User: A loop cysteine lies in the site where a nanobody is modelled against its target, a thioredoxin family protein from the Terrabacteria group.

Target: MRTPDIELLWWAGCPSTDRAQAELEQALGDVGLSNARVRRTEIDTDDEASSRGFLGSPTILVDGVDVASPSPEGDVGLSCRVYRRRDGRISPTPDPDDMREALQRAARAREEDGR

Starting nanobody: EVQLVESGGGLVQPGGSLRLSCAASGFTIRPYDLIGWVRRAPGKGEELVAYIYHINNLTDYADSVKGRFTISADISKNTAYLQMNSLRVEDTAVYYCAKIEFTDYGDLYHWGQGTLVTVSS

Here is the predicted structure of the unmutated complex.
């Protein structure tokens, strides 16, 4: 397991899953991780949303960590997520710099795993 | 035709309150559409001060207004509101209601005409 575990959580009620996938793949290319796989996981019940702490669609996790944390948090549930990007505007997808930085941190942590 | 009409602006003293309304017509708010309030003060850029998702009542605020402003919506009237309390001189601006639409190609803001809020003693 040499690349980060990358998961895209989504709910069918929100339209931005394909956009999030495409932007995440661009971020992977930008940081030299083009061979990493993105697992798409549908969240379609309240129980699934609760068990995953799903803050809304789409959510991107790198090694289980939300790329947009510590951003303001919404309620857990089947909803559409809104991200406040670094320029202050809002978007249905995370800021590309947040994605790239999360991927870089995860890659460095895997290289430095001597504990 | 998409139309947004703001009302409720005016002159108010510091510490006072105003309630802005944004009546939408020509469209029905969809679950993932957003209605927001953007303000523009002389010599400053745009600031998105608050927004609301219609479907799940998700709200958020700029740090500059958090705790003082409250956004709400009435689905049956296709109208959003901004309750502004504890107003400061720095809140003086033209306030625009905006429909914010996320698309595959980018994000679109559909603006109203604006309503002037002046906070002055």
């Amino acid at each position: 397991m040499r690349t980060p575990d990358i998961e895209l959580l989504w709910w069918a009620g929100c339209p931005s899953t394909d956009r999030a996938q495409a932007e995440l793949e661009q971020a992977l290319g930008d940081v030299g991780l083009s061979n990493a796989r993105v697992r798409r996981t549908e969240i379609d019940t309240d129980d699934e949303a609760s068990s995953r702490g799903f803050l809304g669609s789409p959510t991107i996790l790198v090694d289980g960590v939300d790329v947009a944390s510590p951003s303001p948090e919404g309620d857990v549930g089947l909803s559409c997520r809104v991200y406040r990007r670094r320029d202050g505007r809002i978007s249905p997808t995370p800021d590309p710099d947040d994605m790239r930085e999360a991927l870089q941190r995860a890659a460095r942590a895997r290289e430095e795993d001597g504990r | 035709e998409v139309q947004l009409v703001e009302s409720g602006g005016g002159l108010v003293q510091p510490g006072g309150s105003l309630r802005l309304s944004c009546a939408a017509s020509g469209f029905t708010i969809r679950p993932y559409d957003l209605i927001g309030w953007v303000r523009r003060a002389p010599g400053k850029g745009e600031e998105l001060v608050a927004y609301i998702y219609h479907i799940n009542n998700l709200t958020d605020y700029a740090d500059s207004v958090k705790g003082r402003f409250t956004i709400s919506a009435d689905i049956s009237k296709n109208t959003a509101y901004l309750q502004m309390n504890s107003l400061r001189v720095e809140d003086t601006a033209v306030y625009y209601c905006a429909k914010i639409e996320f698309t595959d190609y980018g994000d679109l803001y559909h603006w109203g005409q604006g309503t002037l809020v002046t906070v002055s003693s």

What does the interface look like?

Model: All structures and binding effects here are computed, with no experimental measurements behind them. Numbering is sequential along each chain, not by an antibody scheme. Binder Leu34, Leu48, Tyr51, Tyr53, Ile100 and Phe102 cover target Cys80, Val82 and Ile90 to Pro92, while acidic binder residues pair with target Arg19, Arg84 and Arg89. Each round makes replacements in the template, the best design so far.

User: How's binding affected by N56Q?

Model: Very positively in the predictions, so this becomes the template. In CDR2, Asn56 merely rests against target Ser79. Glutamine, probably through its longer reach, hydrogen-bonds to target Ser79 and the Leu55 backbone, meets Gly74 and pairs backbones with Asp75. Binder Tyr53 and Asn57 also gain hydrogen bonds, though Thr103 loses one.

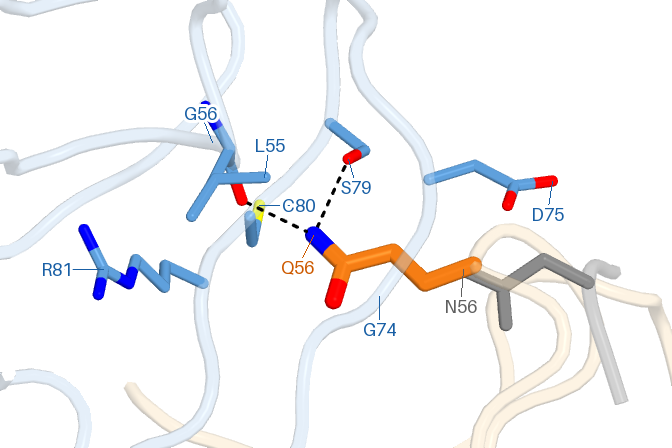
N56Q near target Leu55, Asp75 and Ser79, with the old side chain overlaid in gray, the new one orange and target residues blue. These views use one predicted model apiece and draw its polar contacts as dashes; the text counts only contacts that most of the models share.

User: Suppose Y51F were introduced. What would happen?

Model: Probably little change in predicted binding, and the template stays. Either ring lies against target Val82 and Ile90, suggesting that the hydroxyl contributes little.

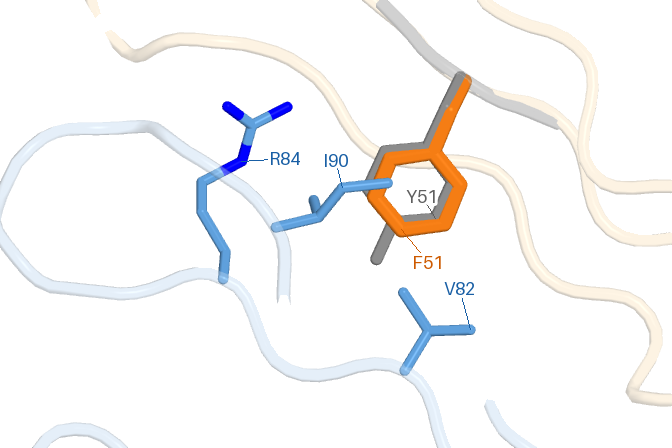
Y51F beside target Val82, Arg84 and Ile90.

User: Would N57D+F102M strengthen the grip?

Model: No, the modelled grip is far weaker. Binder Asn57 trades its hydrogen bond to target Asp75 for a presumably repulsive meeting of negative charges. In CDR3, methionine keeps the phenylalanine's contacts with target Val82, Ser91 and Pro92 but misses Ile90. Either replacement could contribute.

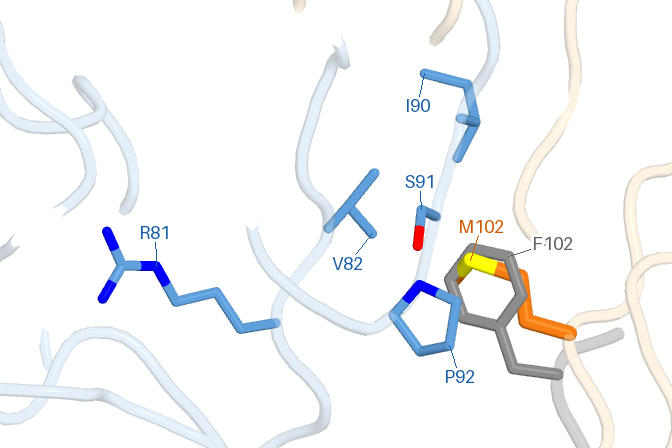
F102M among target Val82, Ile90 and Pro92.

User: Would you expect Y53V+F102Y to help engagement?

Model: No, it is predicted to hinder it greatly. Binder Tyr53 normally covers target Cys80 and Val82 and hydrogen-bonds to the Cys80 backbone. Valine's side chain cannot make that bond, and Tyr102 brings a hydroxyl to a largely nonpolar patch. The variant cannot be placed reliably, so these explanations are tentative.

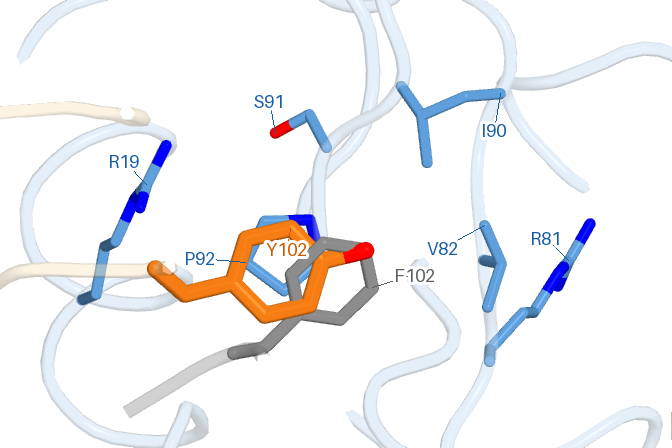
F102Y with target Val82, Ile90 and Pro92.

User: Is the L34K+Y53I variant going to bind worse?

Model: No, about equally by the computation, and the template is unchanged. Both positions largely give up their packing, with Lys34 only grazing target Ile90 and Ile53 target Val82. The nanobody shifts, however, gaining a salt bridge to target Arg89 and backbone hydrogen bonds to Arg19, which may compensate.

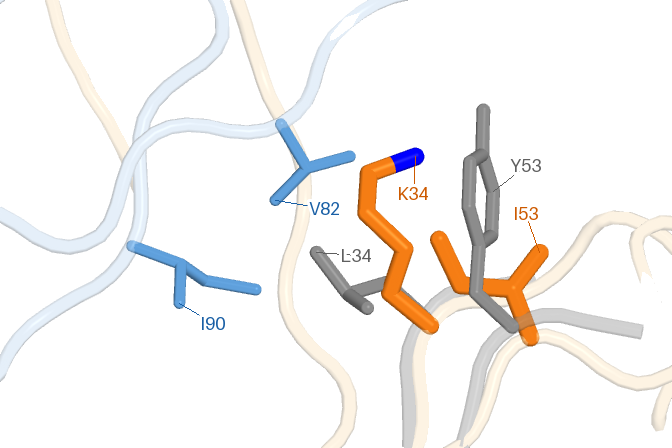
L34K+Y53I near target Val82 and Ile90, with the old binder laid onto the new pose.

User: Which way does I55V+L58F shift affinity?

Model: Sharply downward, in the model. Binder Leu58 fits against target Pro72 and Gly74, whereas phenylalanine finds no lasting contact, perhaps because of its bulk. Position 55 moves from target Ser79 to Cys80 as the nanobody shifts, and binder Tyr53 and Gln56 lose hydrogen bonds to the target backbone.

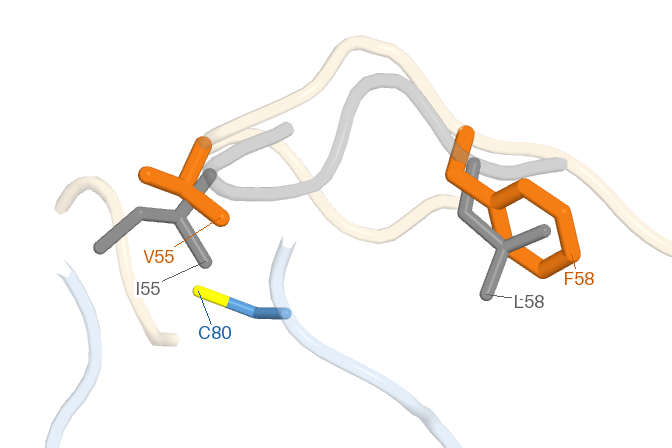
I55V+L58F with target Cys80, the old binder overlaid on the new pose.

User: How does H54Q+D104E affect binding?

Model: Positively, as predicted here, and both replacements join the template. The contacts don't explain why. Position 54 has no consistent partner before or after, and Glu104 only brushes target Pro15, where Asp104 had packing and a hydrogen bond to the target's Ser16 backbone.

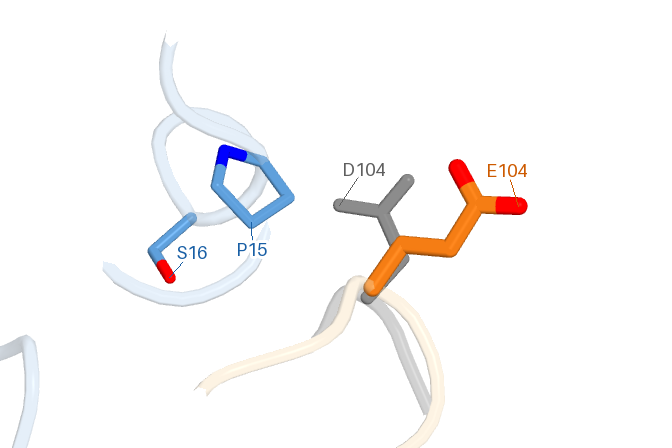
D104E beside target Pro15 and Ser16.

User: What if Y51I+F102H were introduced?

Model: Predicted binding would weaken greatly, with no dependable arrangement of the complex. Both original rings lie against target Val82 and Ile90, so removing one and making the other more polar plausibly undermines that hydrophobic cover.

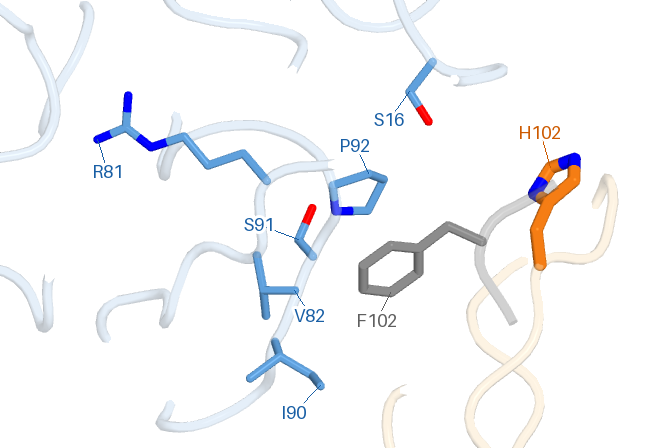
F102H laid onto the earlier pose, near target Val82, Ile90 and Pro92.

User: Would F102M alone tighten the grip?

Model: No, it weakens the computed grip. Methionine retains target Ser91 and Pro92 but loses Val82 and Ile90. New polar contacts elsewhere apparently cannot make up for the broad, flat ring.

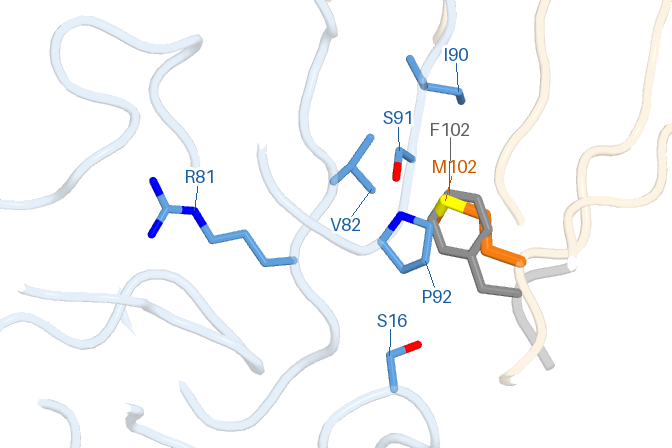
F102M with target Val82, Ile90, Ser91 and Pro92.

User: Should Y53A+F102I help the binder engage?

Model: No, engagement is expected to suffer badly. No trustworthy placement emerges, but alanine probably cannot reach target Cys80 as tyrosine does, and isoleucine may span target Val82 and Pro92 less well than phenylalanine.

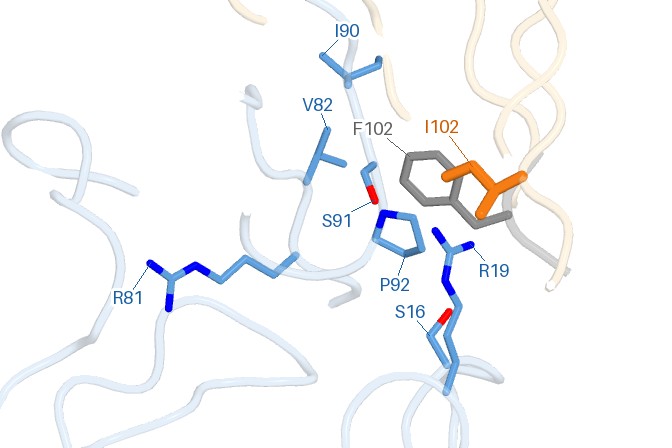
F102I among target Val82, Ile90 and Pro92.

User: Will Q56N+I100E bind worse?

Model: Yes, far worse in the predictions, and its position on the target is uncertain. Shortening Gln56 reverses the first round's gain, while Glu100 puts a charge where isoleucine meets target Ile90. Both are plausibly costly.

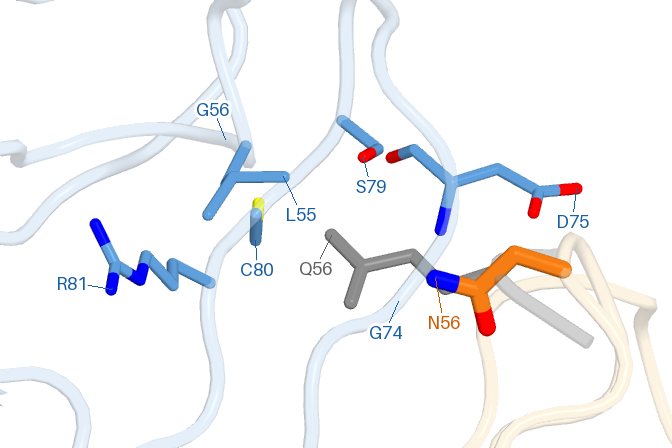
Q56N laid onto the earlier pose, near target Leu55, Ser79 and Cys80.

User: Predict the direction in which Y51H+T103S moves affinity.

Model: Downward; predicted affinity drops steeply. The smaller, more polar histidine keeps target Ile90 but loses Val82, and binder Gln56 loses contacts with target Gly74 and Cys80. Position 103 only swaps a glancing contact with target Pro15 for one with Arg19, making histidine the likelier cause, though it isn't tested alone.

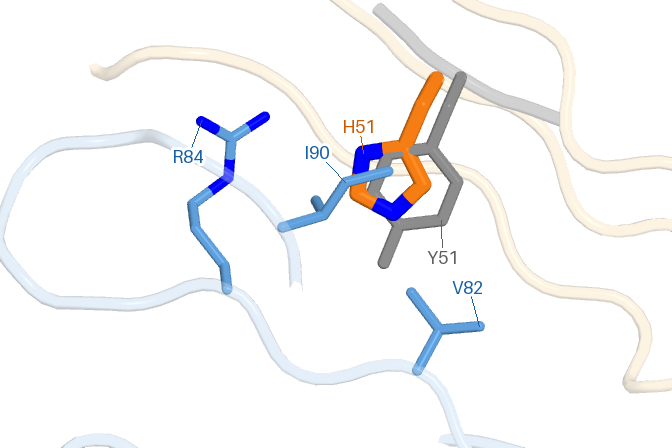
Y51H beside target Val82, Arg84 and Ile90.

User: How's binding affected by Y53H+Y109F?

Model: Very negatively in the model, which cannot settle on a complex. Histidine may be too short to reproduce Tyr53's hydrogen bond to target Cys80. Binder Tyr109 only skims target Ile90, but its replacement could also matter.

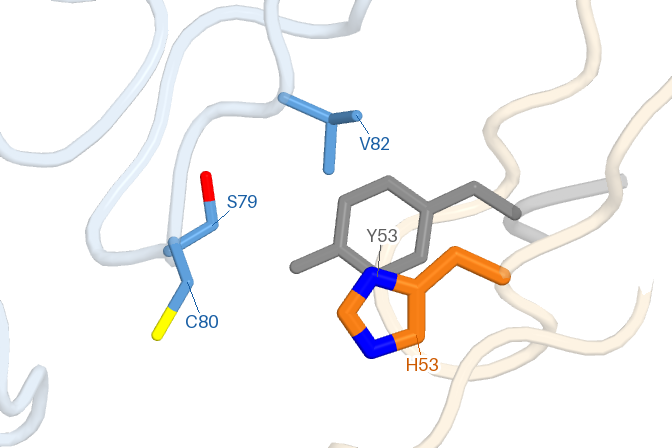
Y53H near target Ser79, Cys80 and Val82.

User: Suppose the binder carried N57K+Y109M. What then?

Model: Binding is predicted to weaken. Lys57 forms a salt bridge with target Asp75 in place of asparagine's hydrogen bond, but binder Gln56 loses its bond to target Cys80, and Met109 lacks tyrosine's faint contact with target Ile90. Matching charges may not repay a disturbed neighbor.

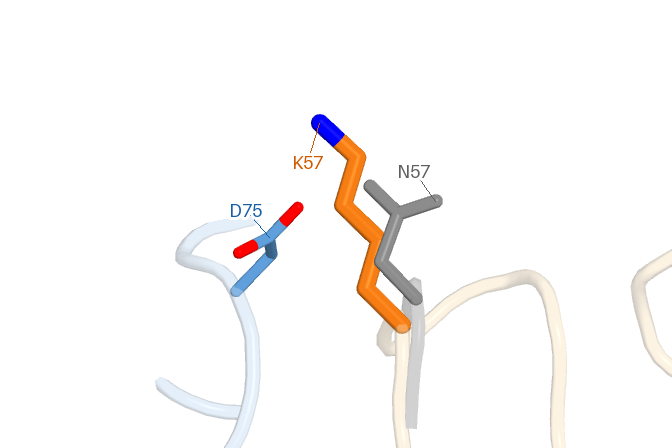
N57K beside target Asp75.

User: Would Y53L+F102Q strengthen the hold?

Model: No, the predicted hold is far weaker, with no reliable geometry to inspect. Leucine lacks the hydroxyl for bonding to target Cys80, and polar glutamine seems a poor substitute for a ring against target Val82, Ile90 and Pro92.

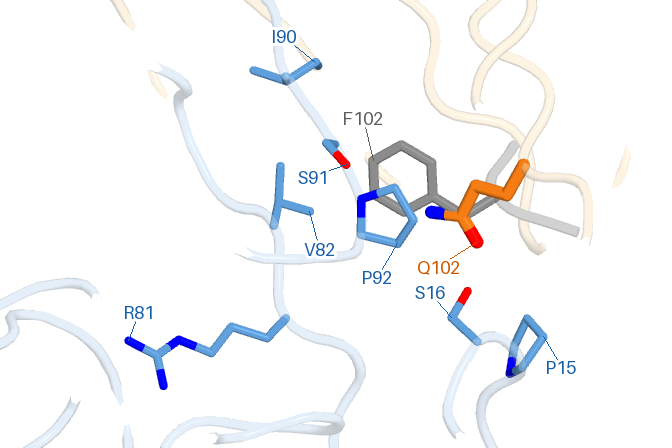
F102Q with target Val82, Ile90 and Pro92.

User: Would you expect L34I+D107E to help?

Model: Yes, it is expected to help, and this becomes the template. Glu107 keeps aspartate's salt bridge to target Arg19 and adds packing against Pro92, presumably through its extra methylene. Ile34 retains target Val82 while releasing Ile90, and binder Leu48 gains a backbone hydrogen bond to target Arg84. Neither replacement can take sole credit.

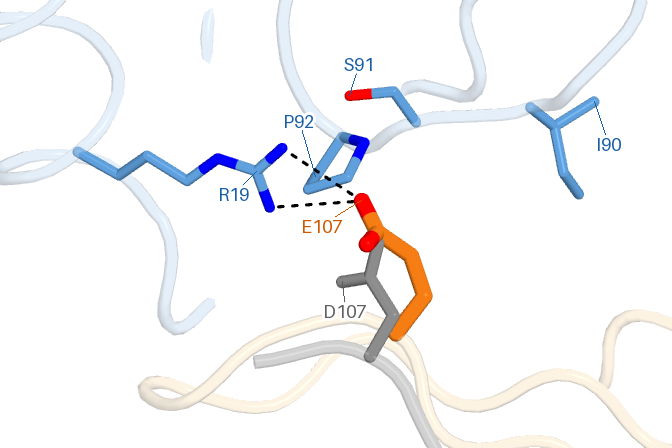
D107E near target Arg19 and Pro92.

User: Is L58S+E104L going to bind worse?

Model: Yes, much worse by prediction. Small, polar serine gives up leucine's fit against target Pro72 and Gly74, and neighboring binder Gln56 and Asn57 lose hydrogen bonds. Leu104 sits more snugly against target Pro15 than glutamate does, apparently without offsetting those losses.

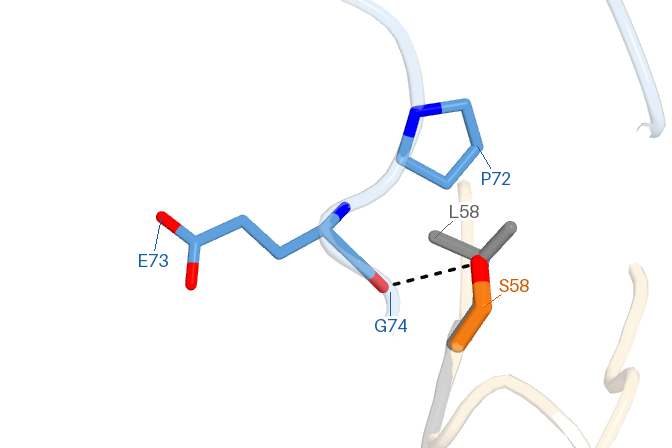
L58S beside target Pro72, Glu73 and Gly74.

User: In which direction does I100M+F102M shift affinity?

Model: Downward; computed affinity drops. Met100 preserves isoleucine's contact with target Ile90, but Met102 loses target Ile90 and Ser91. Since F102M also hurts alone, the missing ring may be explanation enough.

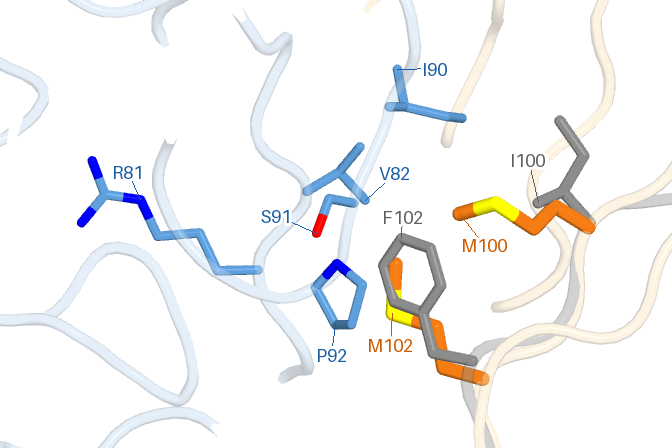
I100M+F102M among target Val82, Ile90, Ser91 and Pro92.

User: Which design ranks best overall?

Model: The one carrying L34I+H54Q+N56Q+D104E+D107E. It is predicted to bind far better than the start, with a confidently modelled interface.

Its sequence: EVQLVESGGGLVQPGGSLRLSCAASGFTIRPYDIIGWVRRAPGKGEELVAYIYQIQNLTDYADSVKGRFTISADISKNTAYLQMNSLRVEDTAVYYCAKIEFTEYGELYHWGQGTLVTVSS

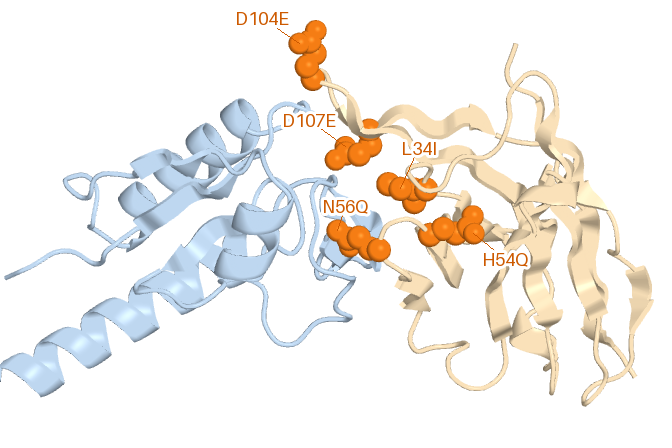
The final complex, with the target pale blue, the binder pale orange and side chains that differ from the start as orange spheres.

User: What does this target want from a binder?

Model: The predictions favor hydrophobic cover over target Val82, Ile90 and Pro92: phenylalanine at binder position 102, tyrosine or phenylalanine at 51, and aliphatic side chains at 34, 48 and 100. Along the target's loops, they favor binder Gln56 for its hydrogen bonds, the clearest single gain, alongside Asn57 facing target Asp75, Leu58 against target Pro72 and Gly74, and Tyr53 bonding to target Cys80. Acidic binder residues at 60 and 107 complement target Arg84 and Arg19.

They disfavor shortening Gln56 or giving up the Phe102 ring. On the weaker evidence of paired replacements, they also disfavor charge at 57 or 100, histidine or isoleucine at 51, and serine or phenylalanine at 58. Tyr53 is best kept, since the only variant that holds its rank without it also changes pose.